The target was a DUF2218 domain-containing protein from Actinomycetes, possibly a single domain of the full protein.

Target sequence: MLTAETQIPTDLASRYLTQLCRHATAVATAGHRFRPHAGGDTPIRDVHPSAEASDTSGVIRFGPWGRCTLEAAATTLTVRVEAVDQEKLSRIQDIITHDLHRFGGREHPTVTWPEPAAPGTGATT

The site combined helices, strands and loops, and the binder was a nanobody, numbered here sequentially rather than by an antibody scheme.

Starting nanobody: QLQLVESGGGLVQAGGSMRLSCAASRNEILISMGWHRQAPGKQRELVAKITVTITKYADSVKGRFTISRDNTKNTVYLQMNSLKVEDTAVYYCAALSLANYQTYWGQGTQVTVSS

Structure prediction before any mutation:
Amino acid sequence: MLTAETQIPTDLASRYLTQLCRHATAVATAGHRFRPHAGGDTPIRDVHPSAEASDTSGVIRFGPWGRCTLEAAATTLTVRVEAVDQEKLSRIQDIITHDLHRFGGREHPTVTWPEPAAPGTGATT
Amino acid sequence: QLQLVESGGGLVQAGGSMRLSCAASRNEILISMGWHRQAPGKQRELVAKITVTITKYADSVKGRFTISRDNTKNTVYLQMNSLKVEDTAVYYCAALSLANYQTYWGQGTQVTVSS
Repeated sequence: MLTAETQIPTDLASRYLTQLCRHATAVATAGHRFRPHAGGDTPIRDVHPSAEASDTSGVIRFGPWGRCTLEAAATTLTVRVEAVDQEKLSRIQDIITHDLHRFGGREHPTVTWPEPAAPGTGATT
Repeated sequence: QLQLVESGGGLVQAGGSMRLSCAASRNEILISMGWHRQAPGKQRELVAKITVTITKYADSVKGRFTISRDNTKNTVYLQMNSLKVEDTAVYYCAALSLANYQTYWGQGTQVTVSS
């Protein structure tokens, strides 16, 4: 499992946590089908995320890709992602970053993901 | 359901330029759009990706290729300058949908760079 974490300075952490989890639940009810596509990659499979949340903590599960854990403090939203490979990690990060940008309205909270942890294979520098 | 339609490929001489376009068939919210390519006998590789917050390029194309997006039309562009023979490949548009978190792929467009 690869991991990433971001800490987002905001006074609206609980609101963002709730909105992220609510949207993941909405995605779970939207797409249900196998979608084959041209272009040579493996067939697309729908992801059926699930979410559980309180005002201060939440988990979004992305099925076989991994999961996202959220913690809301007074001035900080902490988001942790675990994923099975680098492509799935990047995909979950892109989803979370997009949703926070979309929900942040004029605030546009700053989301910075540190580079992947070095102790796995590959990454140095 | 969602379809991506590429256009703009073809034959170009080395050192030349080409612009690829990719339009989504629906006005669906797309988390990211980008371009991948596959040369004969090679694995598909990311060329460029654009999200609301970042652009990302393969090292082999940095400084030569520019990705851009028209959010009002759900269209992504790839401006390819200073083309090299090794840029010859089928270029595929890709998009990640907000609605179902699925990646959609175009049919691909051939880019051939002749010396």

At the site, target Val27, Pro49, Phe62, Trp65 and Ile95 formed a hydrophobic patch, bordered by histidines and charged residues. All structures were computed, and all binding outcomes were predicted from them. Each trial was built on and compared with the baseline, the best design up to that point.

## Trial 1: Y101E

Binder Tyr101, in CDR3, hydrogen-bonded to target His23 and lay against the hydrophobic patch. Replacing it with glutamate was expected to reduce affinity greatly, and the mutation was dropped. The nanobody could no longer be placed reliably, probably because a charged group suited this nonpolar surface poorly.

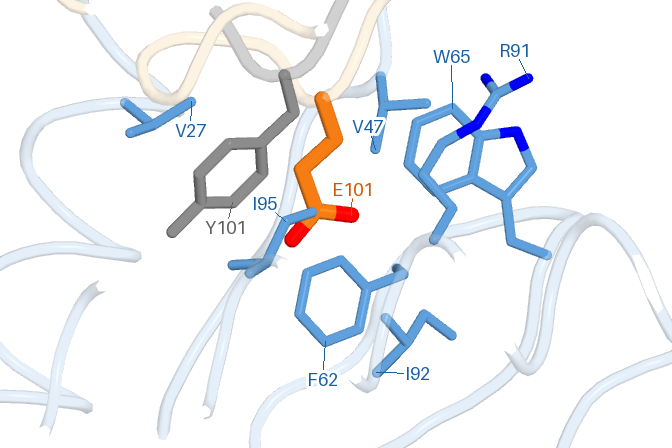
Y101E overlaid on the earlier pose, with the old side chain gray, the new one orange, and target residues including Val27, Phe62, Trp65 and Ile95 blue. Each close-up shows one of several predicted models, with close polar atoms joined by dashes; the text goes by what most predictions agree on, which may be fewer bonds.

## Trial 2: L98Y/Y101L

This pair swapped binder Tyr101 with Leu98, a CDR3 residue touching target His23, His98 and Arg102. Expected affinity was about the same, so the baseline stood. In a shifted pose, binder Tyr98 took over the hydrogen bond to target His23, while Leu101 covered part of the patch. Hydrophobic cover seemed to matter more than tyrosine itself, at least in this pairing.

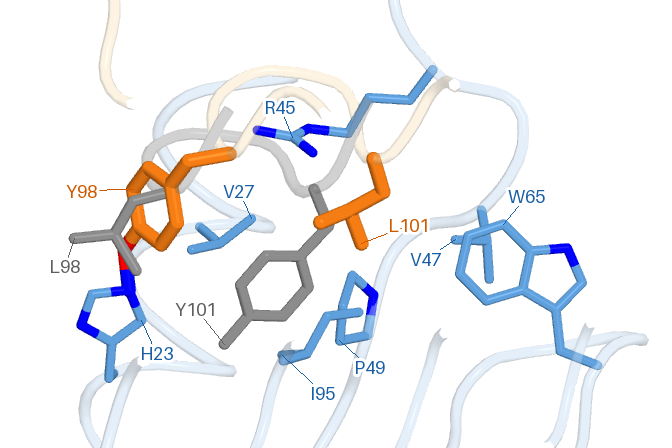
L98Y/Y101L with target His23, Val27, Pro49, Trp65 and Ile95.

## Trial 3: Y101Q/Y104D

Two CDR3 tyrosines changed: Tyr101 on the patch, and Tyr104, which had no consistent target contact. The pair was expected to reduce affinity sharply and was discarded. No dependable binding arrangement emerged. A polar residue at 101 was again a plausible cause, although Y104D may have contributed.

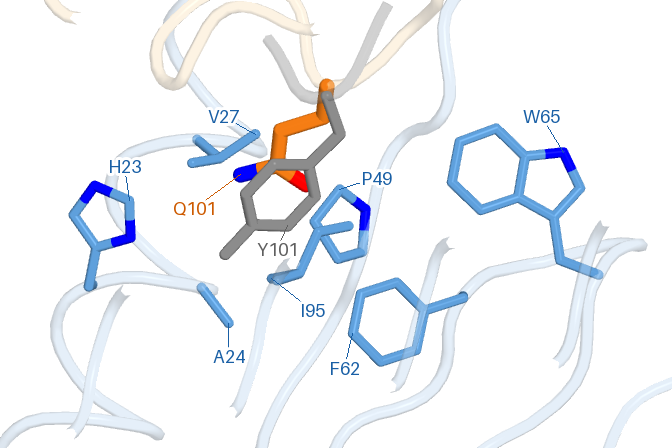
Y101Q overlaid on the earlier pose, with target His23, Val27, Phe62 and Trp65.

## Trial 4: I29V/Q102E

Binder Ile29, in CDR1, grazed target His98 and Arg102. Gln102, in CDR3, touched target Asp46 and hydrogen-bonded to the Arg45 backbone. These mutations were expected to leave affinity essentially unchanged and were not kept. Binder Glu102 formed a salt bridge with target Arg45, perhaps only making up for the lost hydrogen bond.

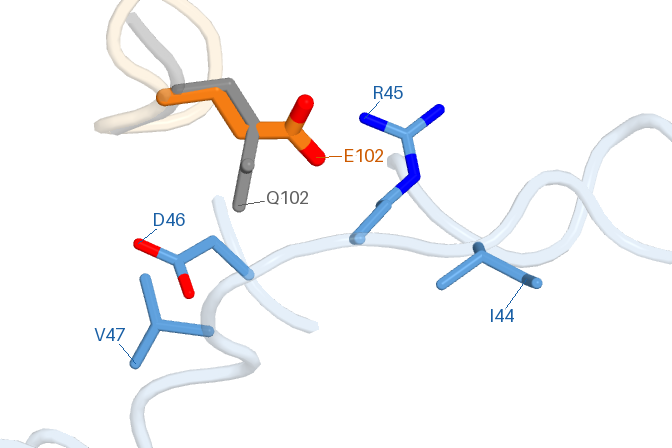
Q102E with target Ile44, Arg45, Asp46 and Val47.

## Trial 5: L98E/Q102E

Glutamates replaced binder Leu98, which met target His23, His98 and Arg102, and binder Gln102, beside target Arg45 and Asp46. Together they were expected to enhance affinity, and the variant became the baseline. Binder Glu98 hydrogen-bonded to target His23 and formed a salt bridge with Arg102, despite the nearby negative charge of Asp99. Binder Glu102 paired with target Arg45. Complementary charge probably helped, and trial 4 pointed toward position 98 without isolating it.

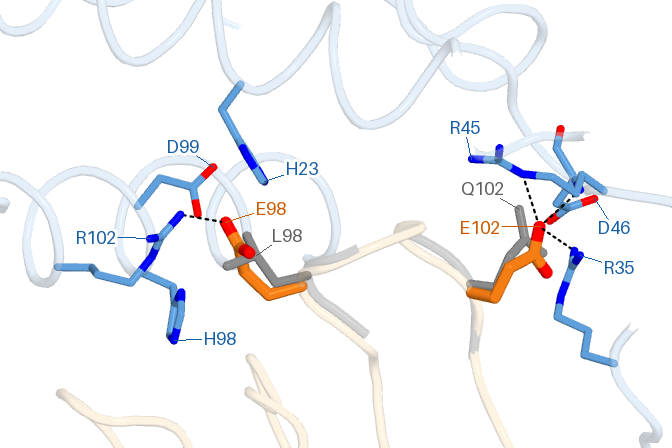
L98E/Q102E with target His23, Arg45, Asp99 and Arg102.

## Trial 6: I31H

Ile31, in CDR1, rested on a target helix at Asp94, Ile95 and His98. With histidine there, a large reduction in affinity was expected, and isoleucine stayed. The model gave no trustworthy placement, suggesting that a polar ring fitted this spot badly.

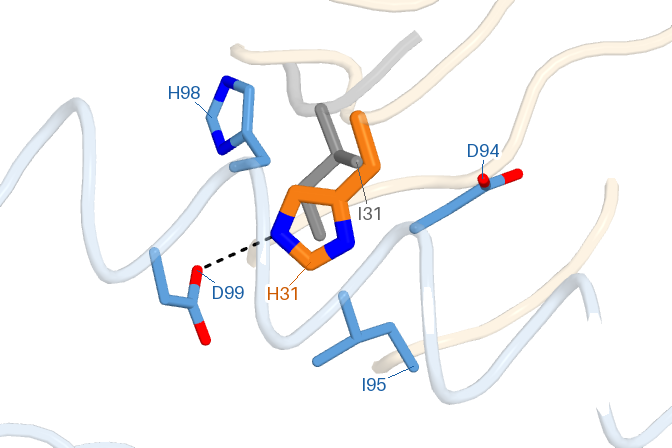
I31H with target Asp94, Ile95, His98 and Asp99.

## Trial 7: I29V/L96F

Binder Ile29 now leaned on target Arg102, while Leu96, in CDR3, only just reached target Arg91 and Ile95. Enhanced affinity was expected from the pair, and both mutations were carried forward. Binder Phe96 packed against target Trp65, Arg91 and Ile95, its ring probably filling space that leucine had left empty. The pose also moved, bringing binder Thr51 onto target Asp94 and Thr97 but costing binder Glu98 some histidine contacts.

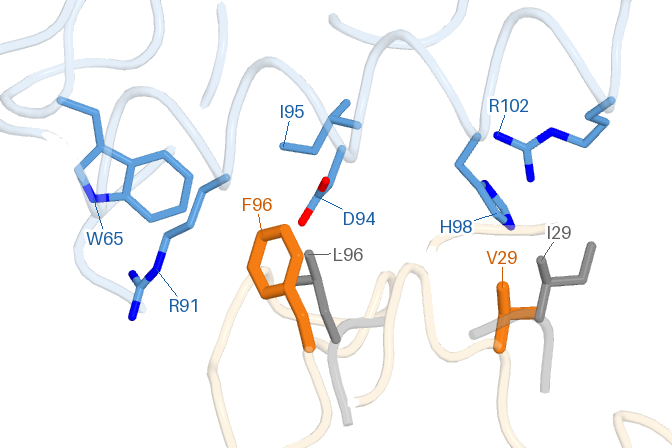
I29V/L96F with target Trp65, Arg91, Ile95, His98 and Arg102.

## Trial 8: I31V/S32K

In CDR1, Ile31 sat against the target helix and Ser32 hydrogen-bonded to target Asp94. Changing both was expected to reduce affinity severely, leaving the baseline in place. The complex could not be modeled with confidence. Valine may have been too short, or lysine too bulky despite its opposite charge to target Asp94.

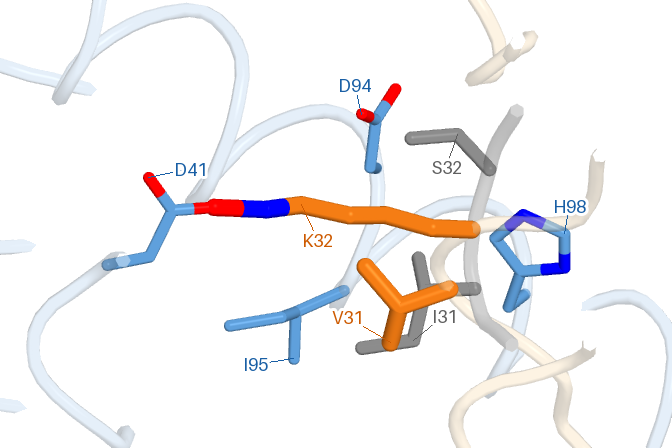
I31V/S32K with target Asp41, Asp94, Ile95 and His98.

## Trial 9: L30F

Leu30, in CDR1, made no lasting contact with the target. Phenylalanine there was expected to enhance affinity and joined the baseline. It only brushed target His98, but the nanobody shifted: its Thr53 reached target Thr97, and its Glu98 gained hydrogen bonds to target His23 and His98, while its Thr51 lost contacts. The benefit was probably indirect, through loop positioning.

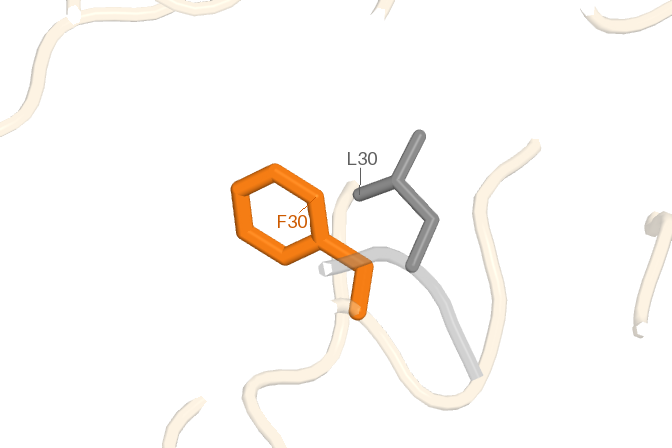
L30F, with no target residue near enough to draw.

## Trial 10: A99D/E102S

In CDR3, Ala99 lightly touched target Val27 and Ala30, and Glu102 now sat near the like-charged target Asp46. The variant was expected to reduce affinity and was set aside. In an altered pose, binder Ser102 hydrogen-bonded to the backbone of target Ile44. Binder Asp99 put a charge beside alanine's nonpolar neighbors, a possible cost that was not tested alone.

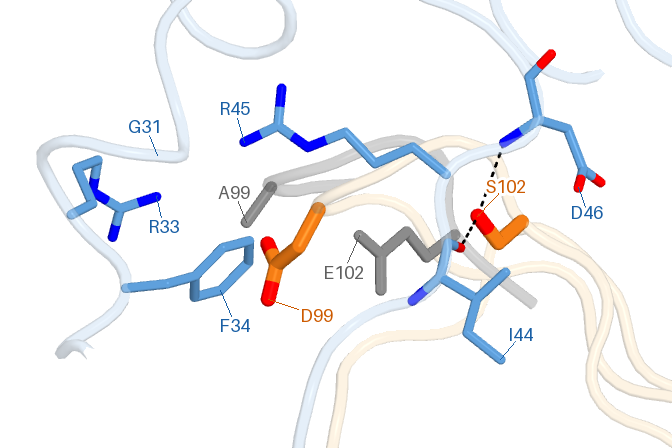
A99D/E102S with target Arg33, Ile44, Arg45 and Asp46.

## Trial 11: F30L/E98L

Two binder residues reverted to leucine: Phe30, which skimmed target His98, and Glu98, which bonded to target His23, His98 and Arg102. Expected affinity was much reduced, and neither reversion was kept. Binder Leu98 still packed against the target but made none of those polar bonds, and as the pose moved, binder Lys49 lost its salt bridge to target Asp94. The loss exceeded the gain in trial 9, suggesting that Glu98 mattered too.

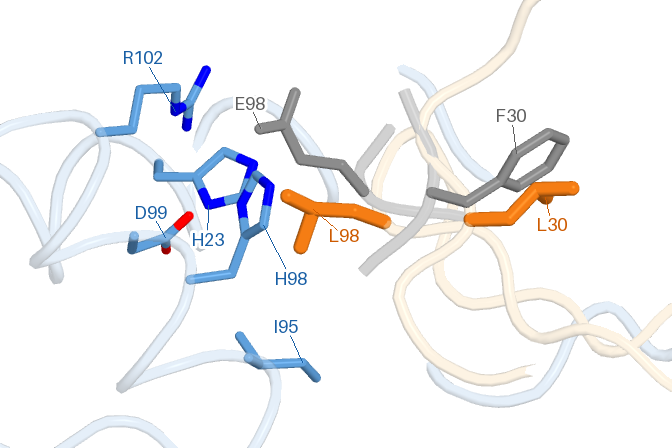
F30L/E98L with target His23, Ile95, His98 and Arg102.

## Trial 12: F96L

Binder Phe96 lay against target Trp65, Arg91 and Ile95. Restoring leucine was expected to reduce affinity, so phenylalanine remained. The smaller side chain lost target Trp65 and scarcely reached the other two. This single change supported a role for the ring in the gain of trial 7.

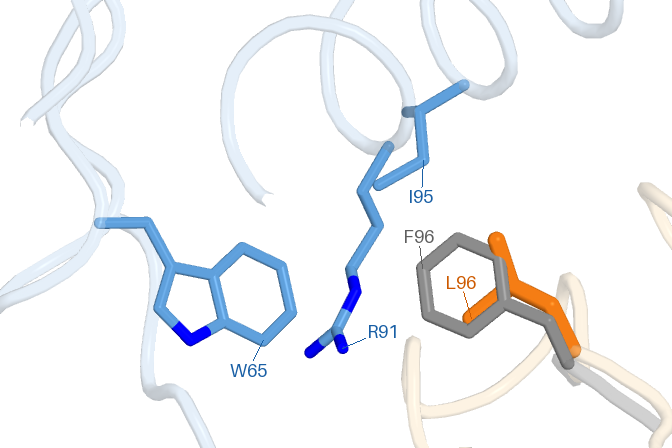
F96L with target Trp65, Arg91 and Ile95.

## Trial 13: I31L/E98H

Binder Ile31 contacted target Asp94, Ile95 and His98, and binder Glu98 paired with target Arg102. Reduced affinity was expected for this variant, which was not adopted. Binder Leu31 lost target Asp94. The new histidine hydrogen-bonded to target His23 and Asp99 but lacked the salt bridge. This trial alone could not apportion the loss.

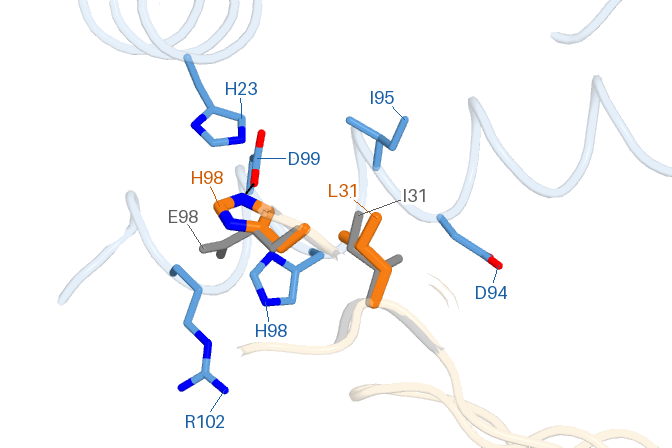
I31L/E98H with target His23, Asp94, Asp99 and Arg102.

## Trial 14: I31L

Here only binder Ile31, on the target helix, changed. The mutation was expected to reduce affinity greatly and was rejected. Leucine again missed target Asp94, and in the shifted pose binder Glu98 lost hydrogen bonds to target His23 and His98. Isoleucine's particular shape appeared important, and E98H had apparently softened the damage in trial 13.

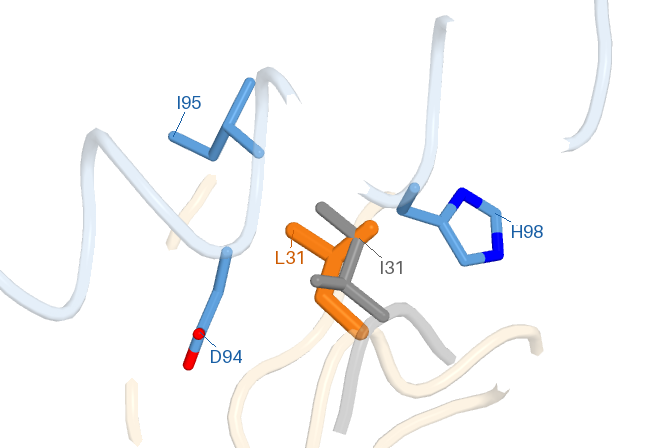
I31L with target Asp94, Ile95 and His98.

## Trial 15: T103V

Thr103, in CDR3, made glancing contact with target Arg91. No appreciable change in affinity was expected with valine, and threonine was retained. The similarly sized side chain stayed just as peripheral, which probably explained the tolerance.

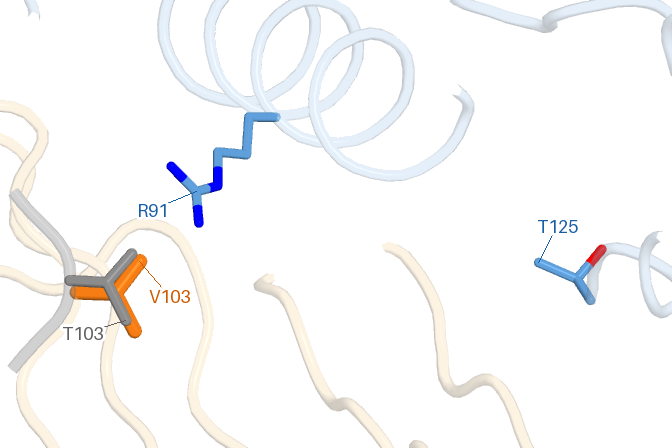
T103V with target Arg91 and Thr125.

## Trial 16: E102A

Binder Glu102 remained close to target Asp46, without its earlier salt bridge. Alanine was expected to enhance affinity, giving a new baseline. It nestled against target Pro43 and Arg45. The pose adjusted, with binder Lys49 gaining a hydrogen bond to target Ser90, and binder Phe96 and Tyr101 leaving target Trp65. Relief of charge repulsion probably helped. Serine had also removed that charge in trial 10, but alongside A99D.

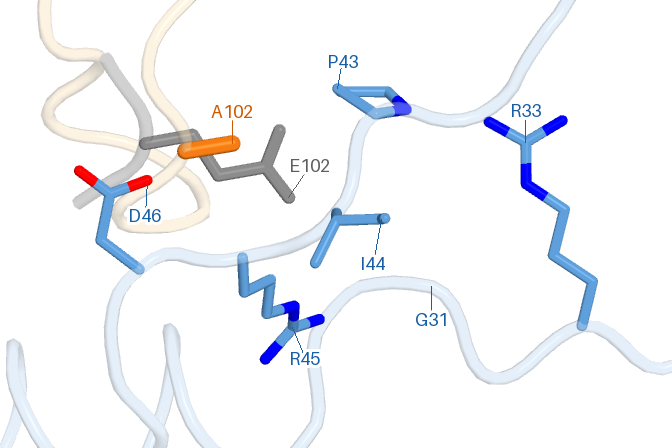
E102A with target Pro43, Ile44, Arg45 and Asp46.

## Trial 17: V52Q/F96D

Val52, in CDR2, touched target His101, and binder Phe96 now met target Asp46, Arg91 and Ile95. A steep reduction in affinity was expected, so the baseline held. Both replacements made only marginal contact. Lost nonpolar packing was the likely cause, though the two effects could not be separated.

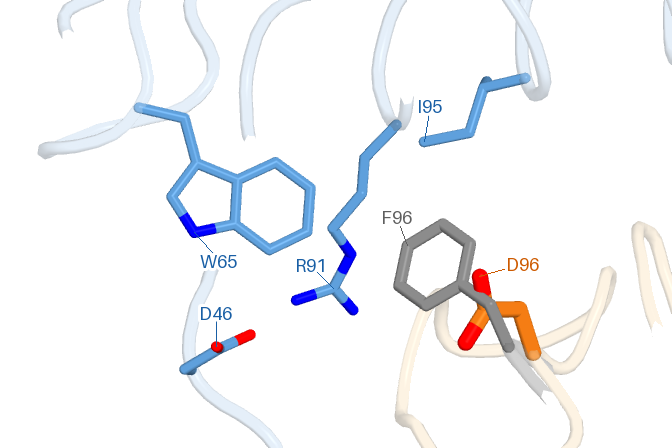
F96D with target Asp46, Trp65, Arg91 and Ile95.

## Trial 18: T51N

Thr51, in CDR2, rested against target Asp94. Asparagine was expected to reduce affinity greatly and was not kept. It gained a hydrogen bond to that aspartate, but binder Phe96, Tyr101 and Thr103 lost interactions with target Asp46. One new bond apparently could not offset the disturbance to CDR3.

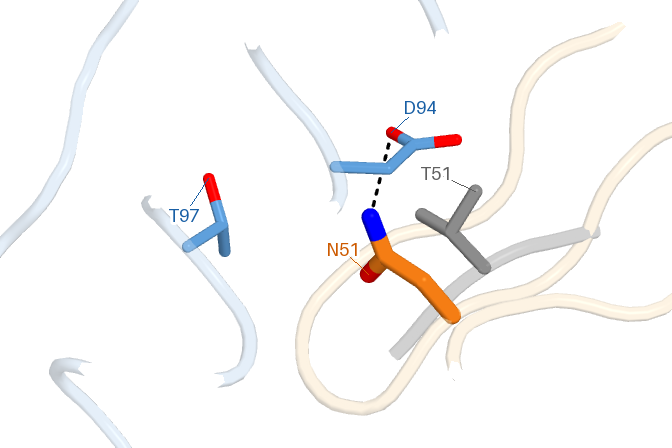
T51N with target Asp94 and Thr97.

## Trial 19: F30Y/I31L

Binder Phe30 was just within reach of target His98, and binder Ile31 sat on target Asp94, Ile95 and His98. The pair was expected to reduce affinity sharply and was discarded. Binder Tyr30 found no stable partner, while binder Leu31 and Lys49 lost their packing and salt bridge, respectively, with target Asp94. Given trial 14, I31L may have sufficed to explain the result.

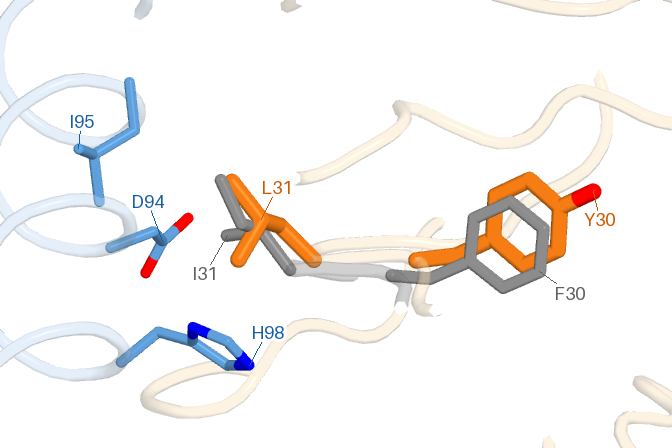
F30Y/I31L with target Asp94, Ile95 and His98.

## The final design

The best design came from trial 16 and carried I29V/L30F/L96F/L98E/Q102A relative to the start. These mutations together were expected to enhance affinity greatly, and the interface was modeled with confidence.

Final nanobody: QLQLVESGGGLVQAGGSMRLSCAASRNEVFISMGWHRQAPGKQRELVAKITVTITKYADSVKGRFTISRDNTKNTVYLQMNSLKVEDTAVYYCAAFSEANYATYWGQGTQVTVSS

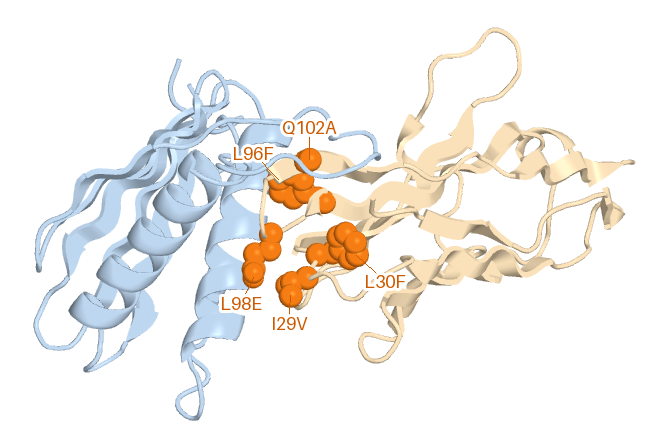
The final complex, with the target pale blue, the binder pale orange and side chains that differ from the start as orange spheres.

## What the predictions favored

The predictions favored hydrophobic binder residues gathered around target Ile95: isoleucine at 31, phenylalanine at 96 and tyrosine at 101, where leucine was tolerated alongside L98Y. Around this core, they favored glutamate at binder position 98, facing target His23, His98 and Arg102, and a small, neutral alanine at 102 against the target loop. Phenylalanine at 30 helped with little direct contact. The best model also kept binder Lys49 and Thr51 on target Asp94, and CDR3 backbone hydrogen bonds to target Asp46.

The predictions disfavored replacing binder Ile31, even with leucine, as well as asparagine at 51 and an unpaired negative charge beside target Asp46. Every variant with an acidic or amide side chain at binder position 96 or 101 was expected to bind far more weakly.